The target is the sulfur relay protein TusC from Methylomonas koyamae.

Target sequence: MKSFLFVMRRPPHSGVGLAESLDALLTAAAFDQRVAVLWLDDGVLQLLAQQQPESLALKDTSAIFTALELYEVTELYLERESLQERGLVPEDLILPVRLVGRREINALIGGFAVAVPD

Starting nanobody (VHH), numbered sequentially along the chain: QVKLEESGGGLVQAGRSLRLSCAASEHFDNFIFIGWFRQAPGKERESVAVILIKPGATSYADSVKGRFTISRDNAKKTLYLQMNSLKPEDTAVYYCAALAYRNLDSLSWGQGTQVTVSS

A model of the two together, with the target as the first chain:
């Protein structure tokens, strides 16, 4: 078993984005690899709700979270300062994430065998 | 716009079987995953079984493992759920849902089909 940290730094819709990363990380998890995800920098913007209110009802929260839960990808990290610098709070996000301080990010990344950028 | 239409629900005695079908308007290659979800009265909607399309990997809720089997026919764009050894606890509205590459904001949902399992 290898451990993979998928590092999401790019804003939504900037080329190869969340869909391709999600496909890769779910595939790794389906083959019994330890998979975690870290959002930081502009990557935190990937977790904002889209402006289609009817599709954002509380009971139909995150399609992405449904996929992550089914494949037991539970280690979801986000850099706290990346939210603060963009005027965001955790309540703005479509996923429950574990906030990590910026000075702890290098240690977090170093705890995985492979770091995969988006 | 993805359209999903379930069929095959009904009233069945405990211990018996049912097979659900879900017809999709698009090829499955357009989806990250497609699967079955259910909602019993007064309860939250829960996942039952899902196929991750590219690798073909399946995942099942613990409560249905060994009894339910998810499968698909790509040519017919149809998803199936074979439900064996049904229990009263399986009574729910069953929904087909898919996550498309083009729209990660929400799942595409069918209208649902009622499954009622009597003692």
């Amino acid at each position: 078993m290898k451990s993979f940290l998928f590092v999401m730094r790019r804003p939504p819709h900037s080329g190869v984005g969340l869909a391709e990363s999600l496909d890769a990380l779910l595939t790794a998890a389906a083959f019994d690899q330890r998979v975690a995800v870290l959002w930081l920098d502009d990557g935190v913007l990937q977790l904002l709700a889209q402006q289609q209110p009817e599709s954002l009802a509380l009971k139909d929260t995150s399609a992405i979270f449904t996929a992550l839960e089914l494949y037991e990808v539970t280690e979801l990290y986000l850099e706290r300062e990346s939210l603060q610098e963009r005027g965001l709070v955790p309540e703005d996000l479509i996923l429950p994430v574990r906030l990590v301080g910026r000075r702890e990010i290098n240690a977090l990344i170093g705890g995985f065998a492979v770091a995969v950028p988006d | 716009q993805v359209k999903l239409e379930e069929s095959g629900g009904g009233l069945v005695q405990a211990g018996r079987s049912l097979r659900l079908s879900c017809a999709a308007s698009e090829h499955f290659d357009n989806f990250i995953f497609i699967g079955w979800f259910r909602q019993a009265p007064g309860k939250e909607r829960e996942s039952v079984a899902v196929i991750l399309i590219k690798p073909g990997a399946t995942s099942y809720a613990d409560s249905v493992k060994g009894r339910f089997t998810i499968s698909r026919d790509n040519a017919k764009k149809t998803l199936y759920l074979q439900m064996n050894s049904l229990k009263p606890e399986d009574t729910a509205v069953y929904y087909c849902a898919a996550l498309a590459y083009r729209n990660l904001d929400s799942l595409s949902w069918g209208q649902g089909t009622q499954v009622t399992v009597s003692s």

All structures and binding outcomes described here are computed by a model rather than measured.

Per the model, L107F probably enhances recognition of the target. Leu107, in the binder's CDR3, rests against target Ala63, and Phe107 keeps that contact while also reaching Thr66. The broader ring seems to cover more of this helix surface, although binder Ala57 loses a backbone hydrogen bond to target Tyr71. This mutant becomes the best design so far.

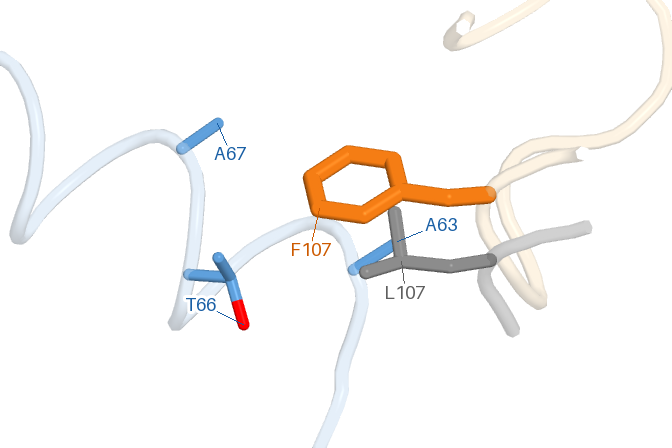
L107F beside target Ala63, Thr66 and Ala67, with the old side chain in gray, the new one in orange and target residues in blue. Dashes in these pictures mark polar contacts in a single prediction; the text counts only contacts that most of the models share.

Given Y101H, the model expects diminished binding. In CDR3, both Tyr101 and His101 lie against target Ala19 and Asp23 and hydrogen bond to Asp23. The mutant even adds contacts from binder Ile32 to target Leu22 and from binder Asp105 to target Gln50, so the contacts do not explain the decline. Tyr101 stays.

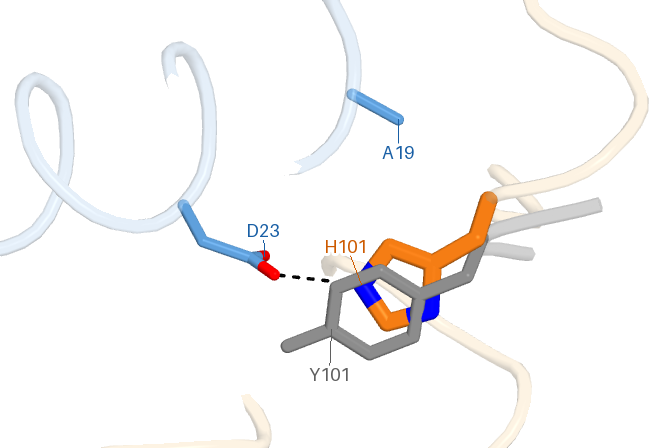
Y101H with target Ala19 and Asp23.

If the binder acquires L52I, the complex is predicted to be far less stable. Leu52 in CDR2 sits against target Leu26 and Tyr71, but with isoleucine the model cannot place the binder reliably. The two side chains are equal in size and both hydrophobic, which suggests that shape matters here: isoleucine branches closer to the backbone. The substitution is dropped.

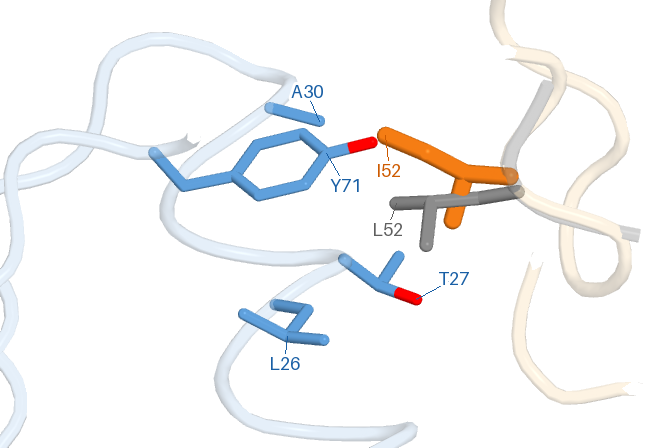
L52I laid onto the earlier design's pose, with target Leu26, Thr27, Ala30 and Tyr71.

Predicted engagement of the target by the S106R mutant persists about unchanged. Ser106 in CDR3 only grazes target Ala63. Arginine extends toward target Gln52 and Ser55 as well but makes no firm contact, while binder Ile32 picks up target Leu22. The added charge appears to find little to hold, and Ser106 is kept.

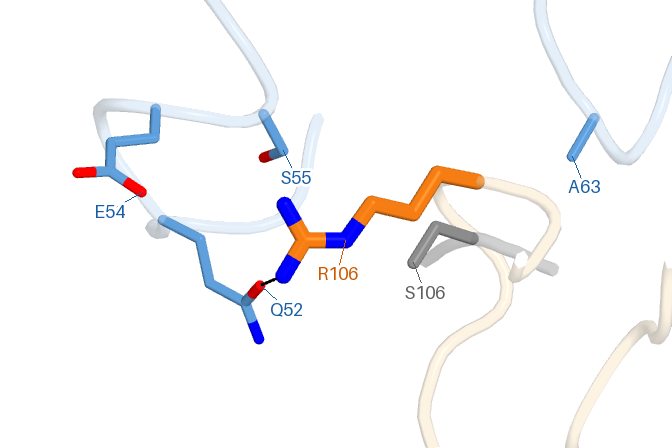
S106R with target Gln52, Glu54, Ser55 and Ala63.

According to the model, F107N probably impairs recognition severely. Phe107 covers target Ala63 and Thr66, whereas the asparagine mutant has no dependable binding arrangement. Taken with the earlier leucine, this suggests that the patch favors a large nonpolar side chain, for which a small polar amide is a poor substitute. Phe107 remains.

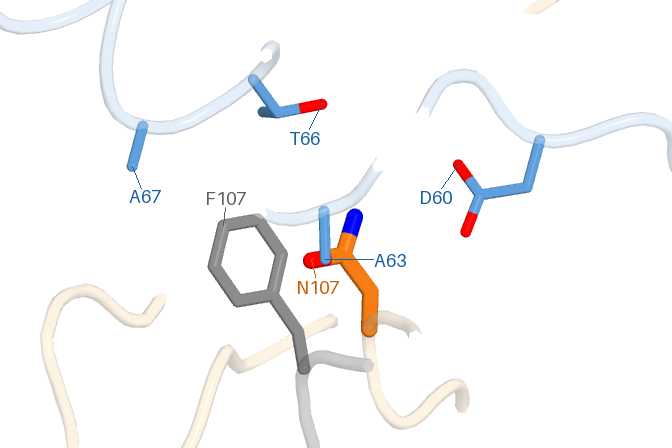
F107N with target Asp60, Ala63, Thr66 and Ala67.

With F33W, the model expects greatly diminished binding. Phe33 in CDR1 leans on target Ala67 and Leu70, and with tryptophan the binder's position becomes uncertain. Both residues are aromatic, so the likely difficulty is that the larger indole does not fit against this helix. The binder keeps Phe33.

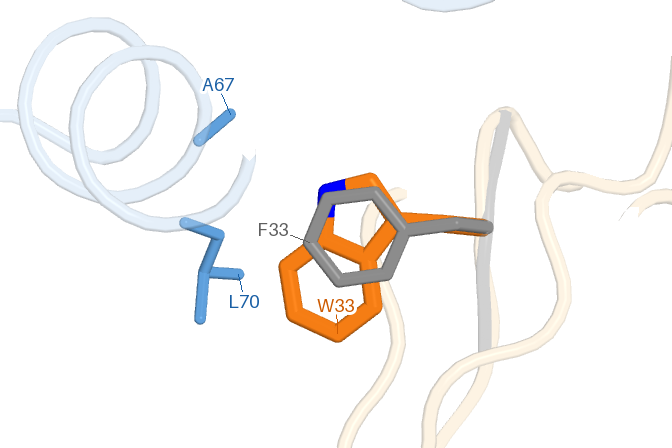
F33W laid onto the earlier design's pose, with target Ala67 and Leu70.

Assuming the binder acquires P55S/Y101R, the modelled complex is more stable. In CDR2, Pro55 contacts target Thr27 and Phe31, while Ser55 gives up Phe31 and adds a hydrogen bond to Thr27. In CDR3, Arg101 stays against target Ala19 and replaces tyrosine's hydrogen bond to Asp23 with a salt bridge. Nearby, binder Leu104 gains target Leu22, and binder Asp105 gains hydrogen bonds to the backbone of target Gln50 and Ala63. Either new polar pairing could help, but the substitutions arrive together, so neither can be credited alone. Both join L107F in the best design so far.

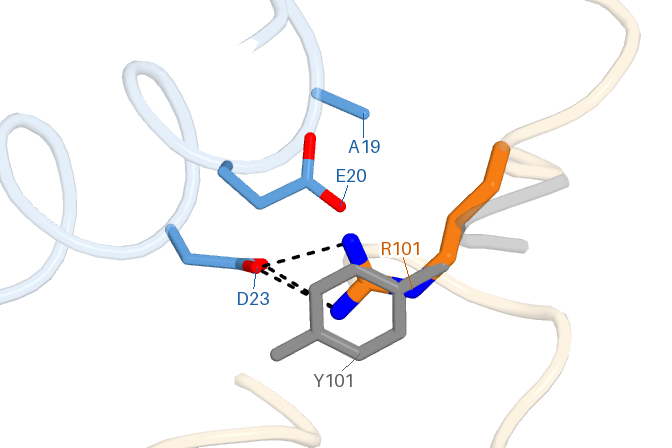
Y101R with target Ala19, Glu20 and Asp23.

Computed engagement of the target by the R101L mutant wanes sharply. Arg101 touches target Ala19 and pairs with Asp23, and with leucine the model finds no convincing complex. Leucine can offer the carboxylate neither a charge nor a hydrogen bond, whereas tyrosine, histidine and arginine all give it a polar partner. That difference may account for the large drop, and Arg101 stays.

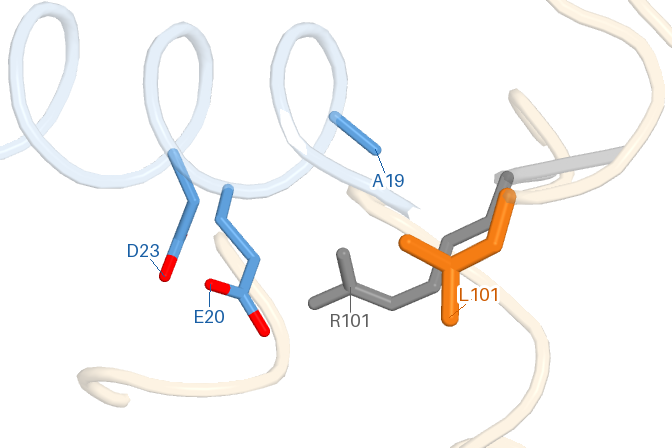
R101L with target Ala19, Glu20 and Asp23.

Per the model, L52V probably impairs recognition greatly. Leu52 now contacts target Leu26, Thr27 and Tyr71, and the shorter valine loses Thr27. Binder Asp105 also loses its backbone hydrogen bond with target Ala63. New contacts from binder Ser47 to target Leu70, and from binder Val50 and Ser59 to target Tyr71, do not compensate. As with isoleucine, branching next to the backbone appears to suit this site poorly, and Leu52 is retained.

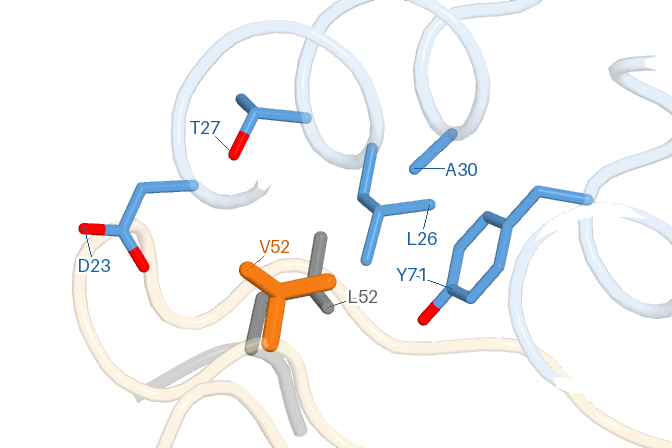
L52V with target Asp23, Leu26, Thr27, Ala30 and Tyr71.

Given I34M/K54R, the model expects diminished binding. Position 34 in CDR1 makes no lasting target contact as either residue. In CDR2, Lys54 rests against target Asp23, and Arg54 adds salt bridges to Glu20 and Asp23. Binder Val50 and Ser59 gain target Tyr71, and Ser59 hydrogen bonds to the backbone of target Leu70. However, binder Ser55 loses its hold on target Thr27, and binder Leu104 loses target Leu22. These losses may outweigh the gains, though the effects of the two substitutions cannot be separated. Neither is carried forward.

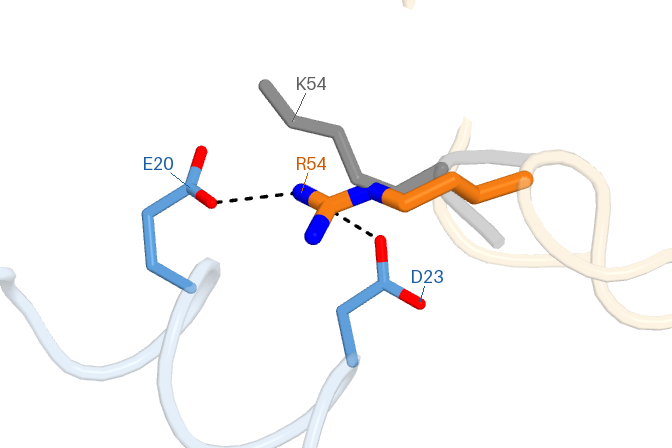
K54R with target Glu20 and Asp23.

Should the binder acquire L52Y, the complex is expected to be much less stable. Leucine fits among target Leu26, Thr27 and Tyr71, while tyrosine leaves the model unsure where the binder sits. Its rigid ring and hydroxyl are probably hard to accommodate. With smaller, equally sized and larger replacements all faring badly, the site seems to need leucine's particular shape, and Leu52 stays.

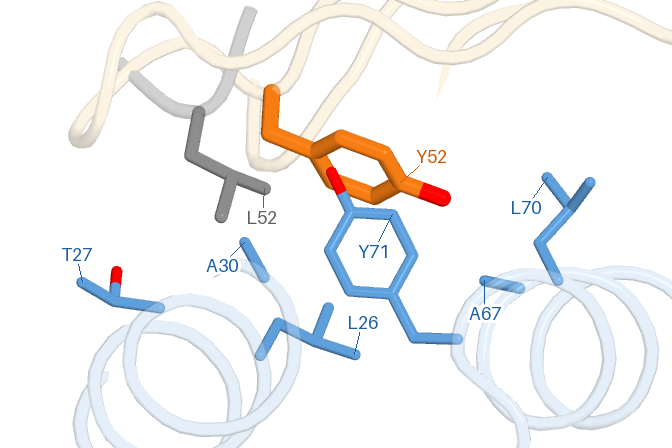
L52Y with target Leu26, Thr27, Ala30, Ala67, Leu70 and Tyr71.

Modelled engagement of the target by the L104V mutant wanes. Leu104 in CDR3 meets a hydrophobic cluster of target Leu18, Ala19, Leu22 and Ile64. Valine keeps all but Ile64, and binder Val50 gains target Leu70. Leucine's extra length apparently lets it bridge the two helical stretches, and it is retained.

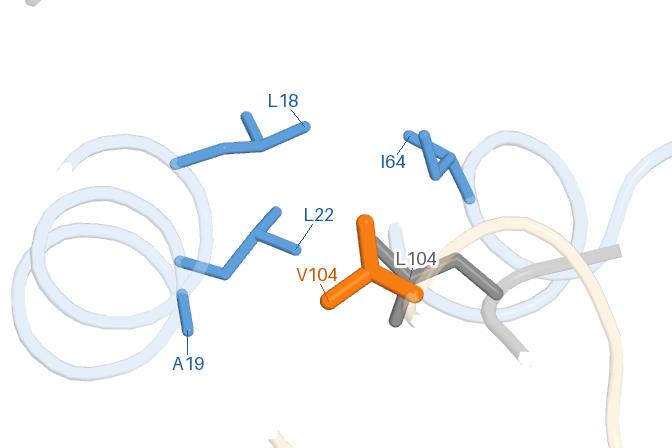
L104V with target Leu18, Ala19, Leu22 and Ile64.

In the model's view, K54Y probably leaves recognition intact. Tyrosine lies against target Asp23 as lysine does, although binder Leu104 loses contact with target Ile64. A positive charge at position 54 therefore seems dispensable in this design, perhaps because binder Arg101 already pairs with Asp23. The best design so far keeps Lys54.

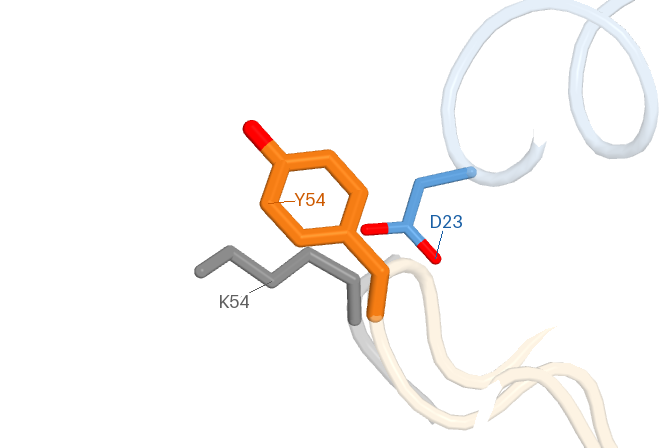
K54Y with target Asp23.

Given A57T, the model expects essentially unaltered binding. Ala57 in CDR2 touches target Phe31, and threonine does the same without gaining a partner. There appears to be room for the extra methyl and hydroxyl but no benefit from them. Ala57 stays.

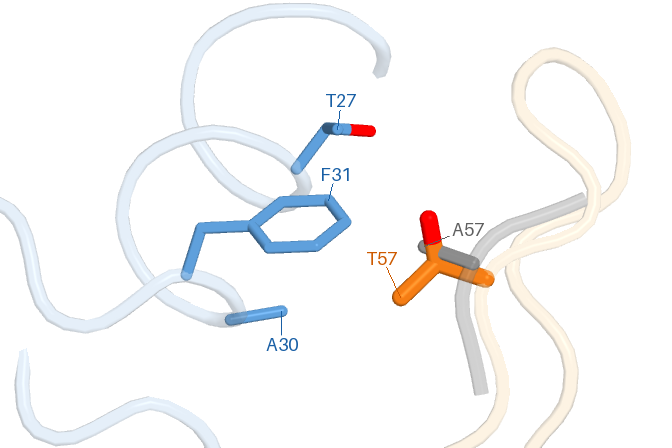
A57T with target Thr27, Ala30 and Phe31.

Assuming the binder acquires S106A, the predicted complex is about as stable as before. Serine and alanine both merely brush target Ala63, so the hydroxyl seems to contribute little, in keeping with the neutral result for arginine here. The substitution is not adopted.

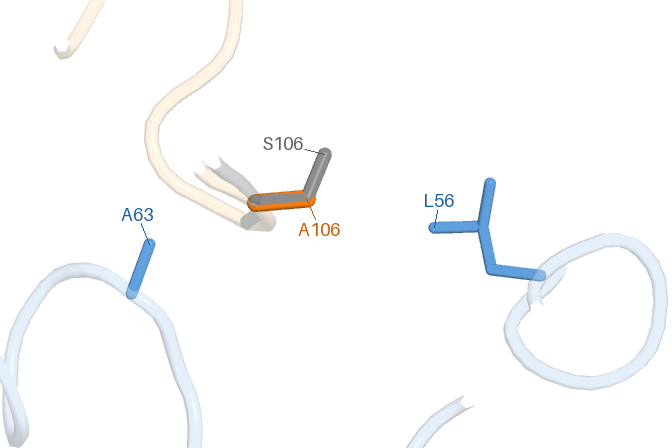
S106A with target Leu56 and Ala63.

Engagement of the target by the S106P mutant is predicted to weaken. Proline makes only glancing contact with target Gln52 and Ala63, and the clearer change is next door. Binder Asp105 loses its hydrogen bond to the backbone of target Gln50, and its backbone-to-backbone bond with target Ala63 gives way to a different hydrogen bond to that residue's backbone. Unlike alanine or arginine, proline tightly restricts the main chain, which may shift its neighbor. Ser106 remains.

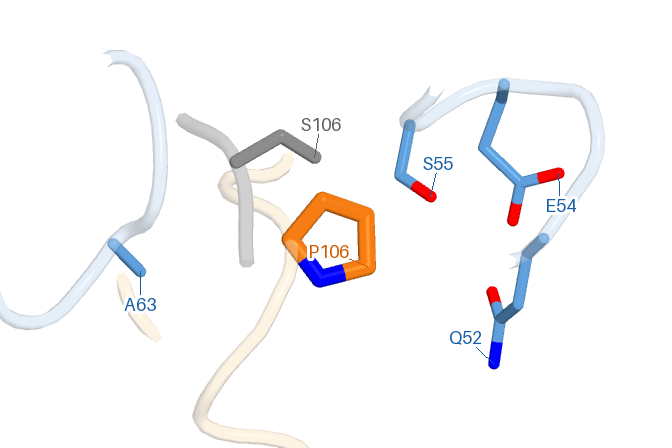
S106P with target Gln52, Glu54, Ser55 and Ala63.

Per the model, I32T probably impairs recognition of the target. Ile32 in CDR1 sits against target Ala19, whereas threonine only skims Ala19, Leu22, Asp23 and Leu26. The smaller, more polar side chain likely fills this mostly hydrophobic spot less well, and a new contact from binder Ser59 to target Tyr71 does not make up for it. Ile32 is kept.

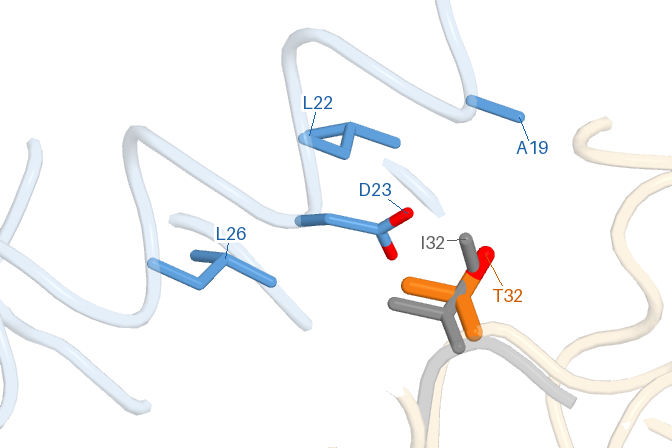
I32T with target Ala19, Leu22, Asp23 and Leu26.

The best design overall is P55S/Y101R/L107F. It is predicted to bind far better than the starting nanobody, with moderate confidence in the modelled interface.

Final sequence: QVKLEESGGGLVQAGRSLRLSCAASEHFDNFIFIGWFRQAPGKERESVAVILIKSGATSYADSVKGRFTISRDNAKKTLYLQMNSLKPEDTAVYYCAALARRNLDSFSWGQGTQVTVSS

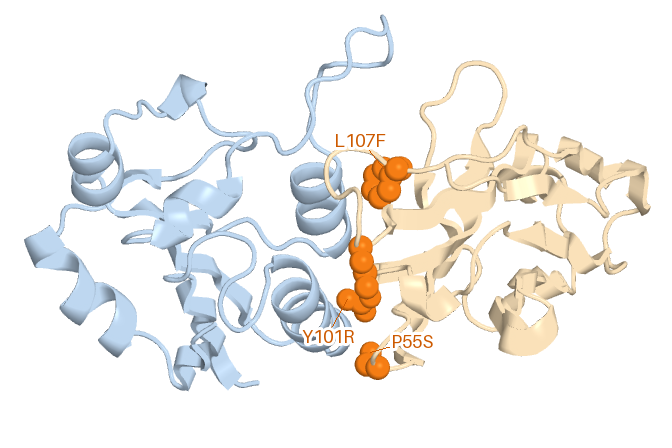
The whole final complex, with the target in pale blue, the binder in pale orange and the side chains of P55S/Y101R/L107F as orange spheres.

The predictions favor a binder that covers the TusC helices with closely fitted hydrophobic side chains. These are Leu52 against target Leu26, Thr27 and Tyr71; Phe33 on target Ala67; Phe107 over target Ala63 and Thr66; Ile32 on target Ala19; and Leu104 reaching from target Leu18, Ala19 and Leu22 across to Ile64.

Among polar contacts, they favor a partner for target Asp23 at binder position 101. The preferred combination is a salt bridge from Arg101 together with a hydrogen bond from binder Ser55 to target Thr27, while binder Asp105 bonds to the target backbone at Gln50, Gln51 and Ala63. The binder tolerates tyrosine at 54, threonine at 57, and alanine or arginine at 106, with no predicted gain.

The predictions argue most strongly against reshaping Leu52, enlarging Phe33, and placing a small polar residue at 107 or a nonpolar one at 101. They also disfavor shorter side chains at 32 and 104, histidine at 101, proline at 106, and I34M/K54R despite its extra salt bridges.